# A nanobody against an SgcJ/EcaC family oxidoreductase

This site on a bacterial SgcJ/EcaC family oxidoreductase posed a mixed chemical problem. Its loops presented aromatic and aliphatic side chains among charged residues and exposed backbone, so a binder had to cover nonpolar surface while compensating polar groups for the water they lost.

Target sequence: MDLDSSIESIVSTIENGWNEKKGEKYAEAFTEDAEFISITGKYLSGKNEITEWHNDIFEGVYSNTMLKVTVERTRQITDEIASVDSHFEFLQKGGTYFAPGWVLSHAVLKNTNEGWKILQLNNTVPYEPSR

Starting nanobody sequence: QVQLVESGGGLVQAGGSLRLSCAASESISSLFWMGWFRQAPGPEREFVATIIIGNGYTYYRNSVKGRFTISRDNAKNTVYLQMNNMKPEDTAVYYCAALKVDYSSKSDLKLYWGQGTQVTVSS

Structure prediction before any mutation:
């Protein structure tokens, strides 16, 4: 599967997993040994930790949200490695941001037998200077 | 456990103003964000406004932009919602909410709610 088709599949998987509130479905977009750095700087290692972290936020802070992912940049680095930068928008009914309303997500993808998967994902809350 | 106590609710005439306060039981500098949600008759609690404590960035529901202002006073551990030019559709129970980074939880995130304060806008 080419990179663009794999990115579309990854986006669909993480949106569906989020919107169904199923950490296991969200984590299907990741490799088994994937690493994740949360907005609070916590390291998650492997699919199980990624799953459990997301299930916890789905039971609490993000339980009433929908995820919309918009890809901003794609860079194929090698035949096996790419990076993708995306906006992850957290929406409630009425089309209004939740706080933080969005994060900038940087993903490193690895080409596998099943297509490209997320090897590393880091989320950043954008800083905006006070006005 | 963060306790959030709202105050300042009440009855106001259309076009009037009201200021809500939310006092936190601990320093708000330890919180990621604080905000206001509201629930009118109907099934869902809707977002109104939030402030990211660390950088002061604010978000607003589109229908309140330009009329409502969220602000904070770190010294008083309090967040405010200044509601100007109020309309009957602003009638709701208003809830303060806070997100804390809590390393004892699996996600390191814990959401706290106040008990709510009634705001009623009469025509």

The structures were computed, and every binding outcome was deduced from them without experimental measurement. Residues are numbered sequentially along each chain, not by an antibody scheme, and all mutations were in the binder.

In the starting model, the binder's CDR3 loop lay against target T40, K42 and the stretch from E52 to V61. CDR1 and the framework covered target I39 and the loop around F98, while CDR2 reached target P100, Y127 and E128. This design was the current lead at the outset.

## Trial 1: L99F/S107L

L99F/S107L was predicted to weaken binding. Binder L99 had touched target V61, while binder S107 had nestled against target W53 and D56 and hydrogen-bonded to both. Leucine lacks serine's hydroxyl and may have crowded that helix, but the mutant could not be placed reliably, leaving the cause uncertain.

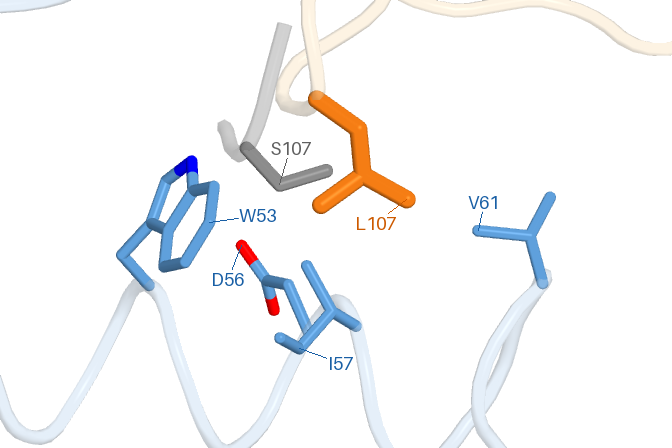
S107L beside target W53 and D56, with the old side chain gray, the new one orange and target residues blue. Only one of the repeated predictions is pictured each time, with dashes for its possible hydrogen bonds; the text follows the consensus of the predictions, so the two can differ.

## Trial 2: L109E/K110Y

L109E/K110Y was predicted to be neutral and was not kept. Binder E109 preserved the leucine's contact with target W53 and added a hydrogen bond to target T40, whereas position 110 made no lasting contact in either form. Losses elsewhere, including the backbone hydrogen bond between binder S107 and target W53, may have offset the gains.

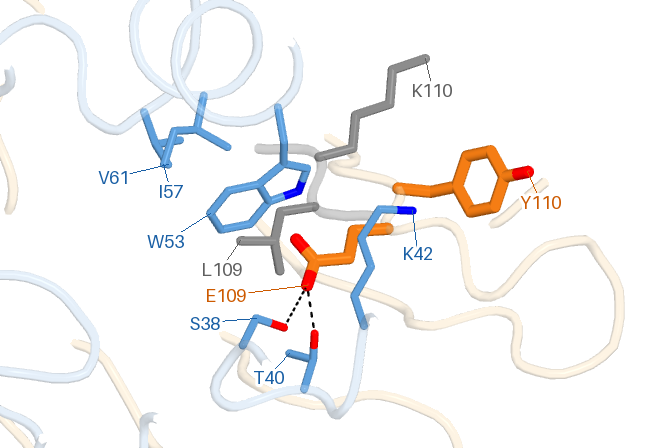
L109E/K110Y, shown with target T40, K42 and W53.

## Trial 3: Y59D/D108E

Predicted affinity was lower with Y59D/D108E. Binder Y59 had rested on target P100, and binder D108 had formed a salt bridge with target K42. No dependable pose emerged. Since glutamate conserves the charge at 108, replacing an aromatic ring with a short carboxylate beside proline seemed the likelier cost.

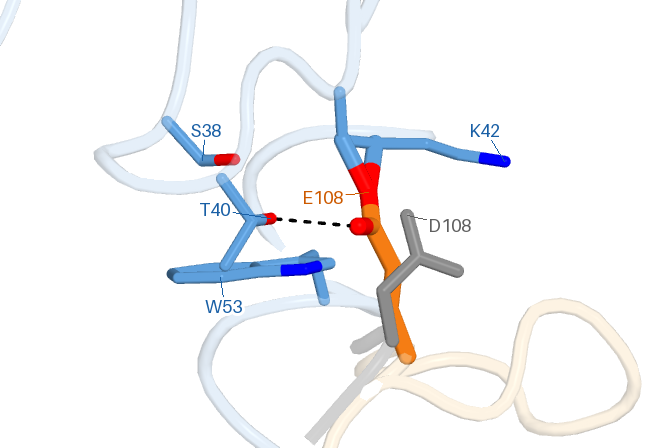
D108E, shown with target T40, K42 and W53.

## Trial 4: D108E/L109M

D108E/L109M left predicted affinity essentially unchanged, and the current lead stood. Binder E108 maintained the salt bridge to target K42, supporting the suspicion about Y59D. Binder M109 reached beyond target W53 to T40, I57 and V61, yet this broader contact brought no evident advantage.

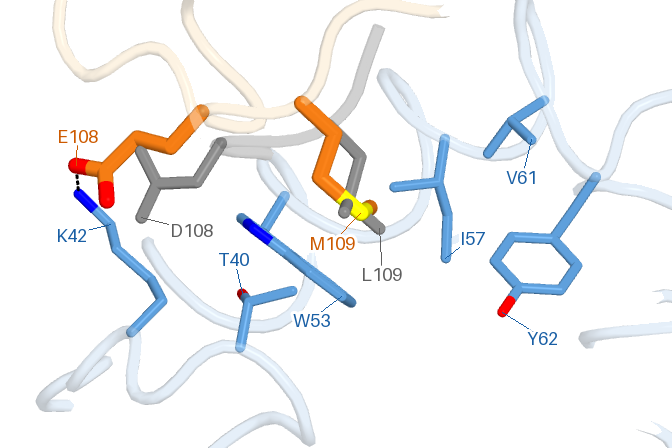
D108E/L109M, shown with target K42, W53, I57 and V61.

## Trial 5: K106Y/S107V

K106Y/S107V was predicted to be deleterious. It removed both the binder lysine that paired with target E52 and the serine hydroxyl beside target D56. This acidic helix face may have been poorly served by less polar partners, although the model was too uncertain to show new contacts.

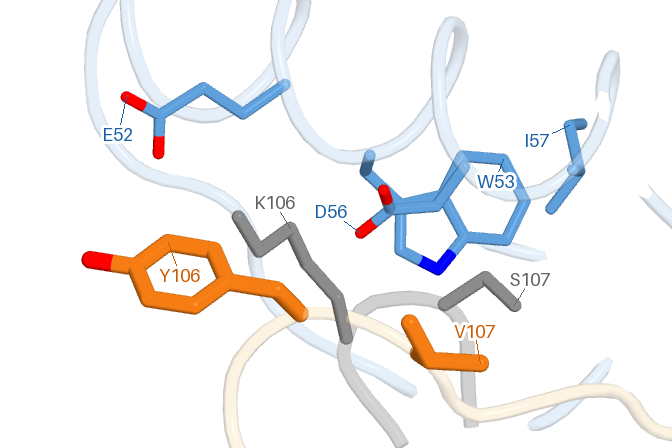
K106Y/S107V, shown with target E52, W53 and D56.

## Trial 6: Y59Q/L99R

Y59Q/L99R was predicted to diminish binding sharply. The binder gave up its ring against target P100 and its leucine against target V61, and it found no convincing orientation. Burying arginine beside valine could be costly, but the two mutations' effects were not separable.

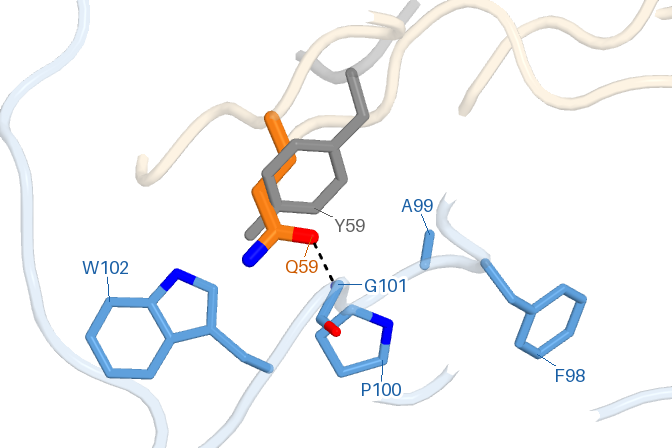
Y59Q, shown with the target loop from F98 to W102.

## Trial 7: Y57N/K106T

Y57N/K106T made little difference to predicted binding and was set aside. Binder N57 traded contact with target E128 for a hydrogen bond to the backbone of target P126. Binder T106 lost the salt bridge to target E52 but retained the backbone hydrogen bond with target K42, suggesting that the ion pair was dispensable here.

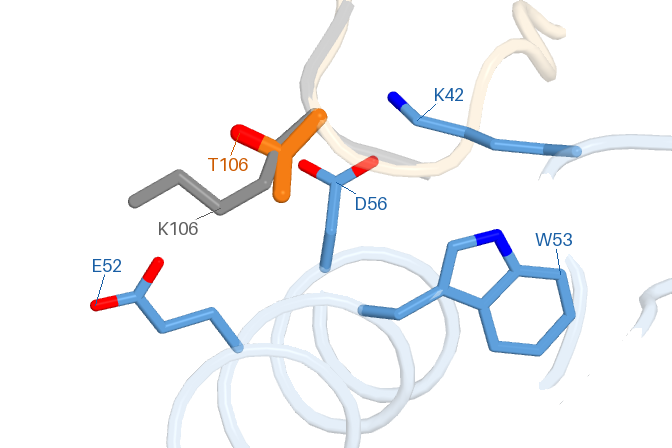
K106T, shown with target K42, E52 and D56.

## Trial 8: L99F/D108W

With L99F/D108W, predicted affinity fell. Tryptophan eliminated the binder's countercharge for target K42, and phenylalanine added bulk near target V61. Lost charge pairing and crowding were both plausible, with no trustworthy pose to distinguish them.

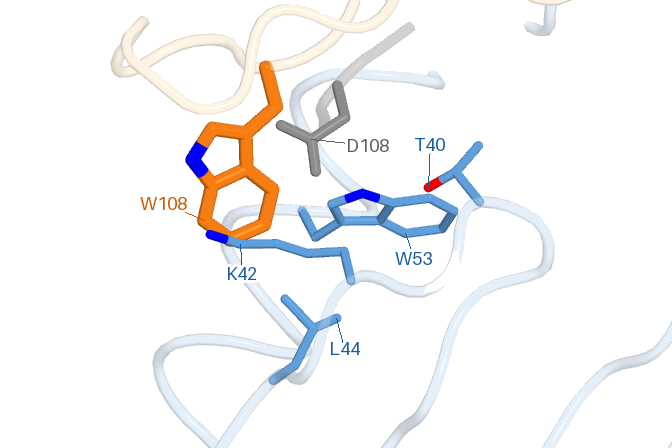
D108W, shown with target K42, L44 and W53.

## Trial 9: L99Y/S107Y

L99Y/S107Y was predicted to weaken binding. Aromatic rings replaced the binder's leucine at target V61 and its serine at target W53 and D56, and the binding geometry became uncertain. Leucine, valine and tyrosine at binder 107 had now all accompanied setbacks, hinting at a need for a small polar residue, though none was tested alone.

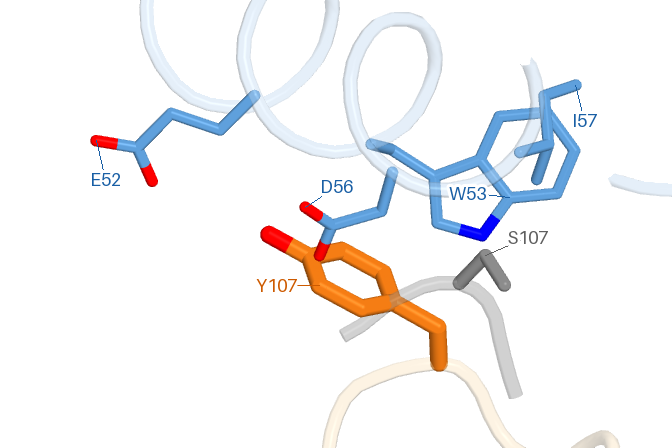
S107Y, shown with target W53, D56 and I57.

## Trial 10: Y57R/Y103R

Y57R/Y103R was predicted to boost binding greatly, and the mutant became the current lead. Binder R57 formed a salt bridge with target E128, which the tyrosine had merely touched. Binder R103 hydrogen-bonded to the backbone of target T40 from a previously idle position.

Binder W33 also gained a hydrogen bond to target Y62, while a few packing contacts lapsed. Arginine's reach and donor groups probably suited both the carboxylate and the backbone, but neither mutation could be credited alone.

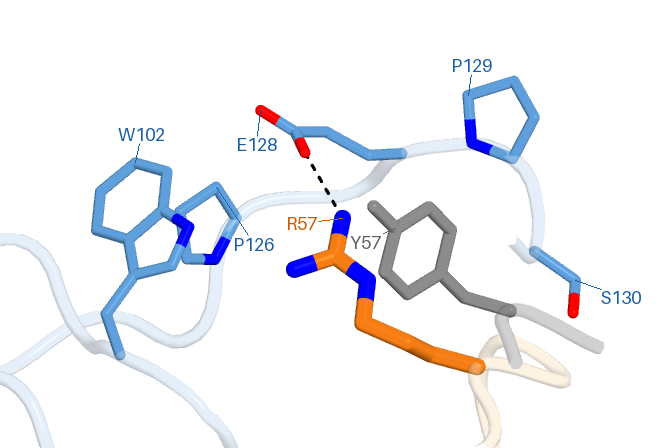
Y57R, shown with target W102, P126 and E128.

## Trial 11: Y59V/L109E

Predicted affinity was much higher with Y59V/L109E, and both mutations joined the arginines in the current lead. Binder Y59 had spread over target Y97 and A99 through G101, hydrogen-bonding to the P100 backbone; valine touched only target Y97 and G101. At binder 109, glutamate exchanged leucine's packing against target T40 and I57 for a hydrogen bond to T40 and contact with W53.

The nanobody shifted, gaining backbone hydrogen bonds between its R45 and F47 and target Q92 while losing the bond from its W33 to target Y62. Because L109E had belonged to a neutral pair in trial 2, the benefit may have depended on the smaller valine, the arginines or the new seating.

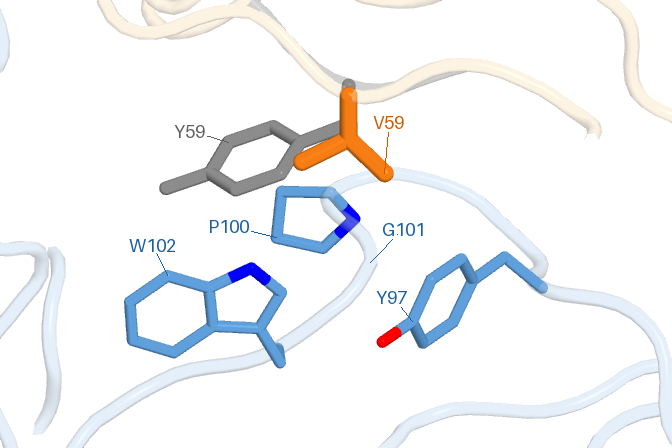
Y59V beside target Y97, P100 and G101, with the old binder superimposed on the new pose.

## Trial 12: R57L/V59L

R57L/V59L was predicted to be strongly deleterious. In the current lead, binder R57 hydrogen-bonded to the backbone of target P100 and W102 and lay along target V125 and E128. Leucine only grazed target V125 and P126. Since binder L59 kept valine's partners, the missing hydrogen bonds offered the more likely explanation.

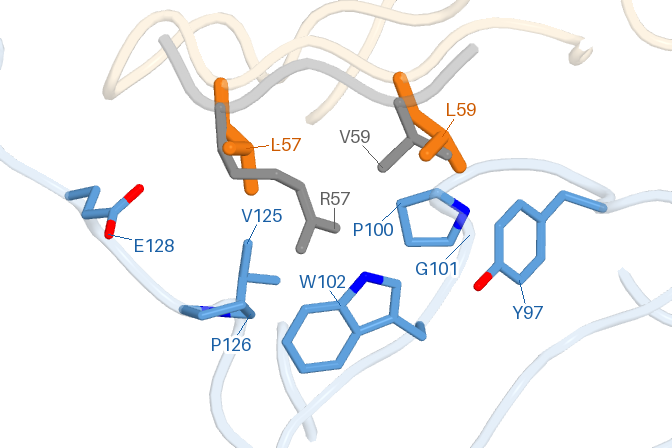
R57L/V59L, shown with target Y97, P100, W102 and V125.

## Trial 13: L99F/R103K

L99F/R103K lowered predicted affinity substantially. Binder F99 still met target V61, but binder K103 lost arginine's hydrogen bonds to target T40 and its contact with the like-charged target K42. Positive charge alone thus appeared insufficient, and the flat guanidinium group probably mattered. A penalty from phenylalanine remained possible.

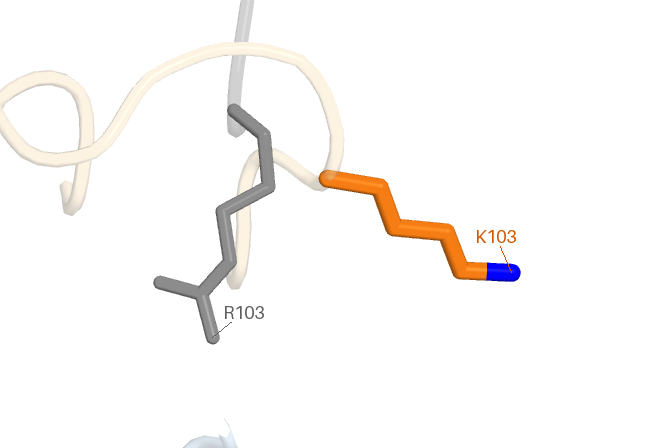
R103K, with the old binder superimposed on the new pose and no target residue near enough to draw.

## Trial 14: I52L/L99N

I52L/L99N was predicted to weaken binding markedly. Binder L52 retained target V125 and added target P100, whereas polar N99 scarcely reached the leucine's partner, target V61. Binder R103 also lost a hydrogen bond to target T40, so poorer hydrophobic support may have unsettled CDR3.

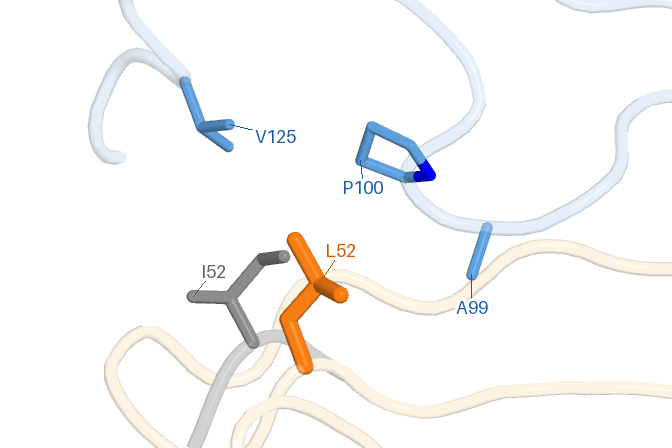
I52L, shown with target A99, P100 and V125.

## Trial 15: L99I/E109G

Predicted affinity was far lower for L99I/E109G. Isoleucine, although an isomer of leucine, did not hold target V61, and glycine surrendered the hydrogen bond to target T40 and contact with target W53. The framework's bonds to target Q92 vanished too, suggesting a disturbance beyond the mutated sites.

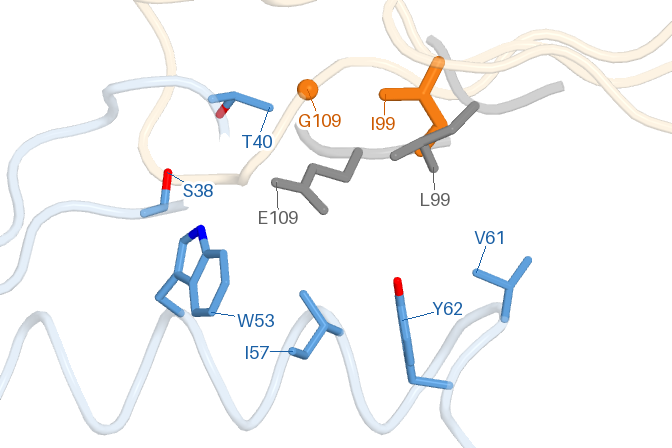
L99I/E109G, shown with target T40, W53 and V61.

## Trial 16: G56R/R57L

G56R/R57L was predicted to diminish binding severely. Binder G56 had brushed target E128, but arginine there found no stable partner. Binder L57 lay along target V125 through E128 without bonding to the backbone of target P100 or W102. Apparently neither this packing nor a neighboring charge could replace arginine at 57.

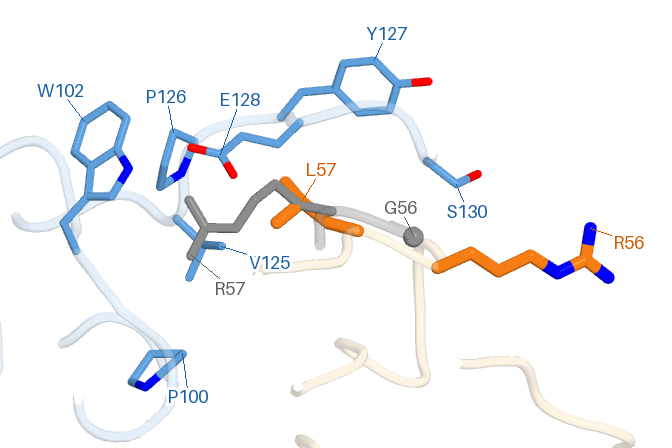
G56R/R57L, shown with target P100, W102 and V125 through E128.

## The resulting design

The best design came from trial 11. It carried Y57R/Y59V/Y103R/L109E, had a confidently modelled interface and was predicted to bind far more strongly than the starting nanobody.

Final sequence: QVQLVESGGGLVQAGGSLRLSCAASESISSLFWMGWFRQAPGPEREFVATIIIGNGRTVYRNSVKGRFTISRDNAKNTVYLQMNNMKPEDTAVYYCAALKVDRSSKSDEKLYWGQGTQVTVSS

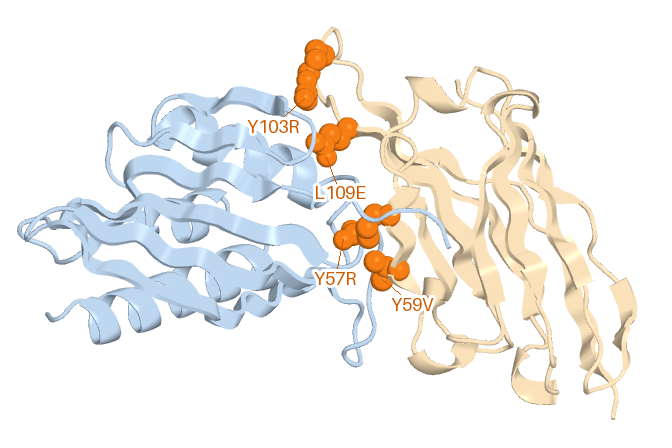
The final complex, with the target pale blue, the binder pale orange and the Y57R/Y59V/Y103R/L109E side chains as orange spheres.

## What this target wants from a binder

The predictions favored well-placed hydrogen bonds around a nonpolar contact surface. Binder 57 was best served by arginine reaching the backbone of target P100 and W102, and binder 103 by arginine engaging target T40. Alongside them, a compact valine at 59, against target Y97 and G101, worked with glutamate at 109, another partner for target T40. Because mutations came in pairs, these individual roles remained inferences.

The favored design also retained binder W33, F37 and F47 over the target's Y97 to P100 loop, leucine at 99 against target V61, and an acid at 108 opposite target K42.

The predictions argued against leucine at binder 57, lysine at 103, glycine at 109, tryptophan at 108, aspartate or glutamine at 59, and larger residues in place of S107. Every pair that replaced binder L99 lowered predicted affinity. Matching a residue's charge or size appeared to be no safeguard when its particular contacts were lost.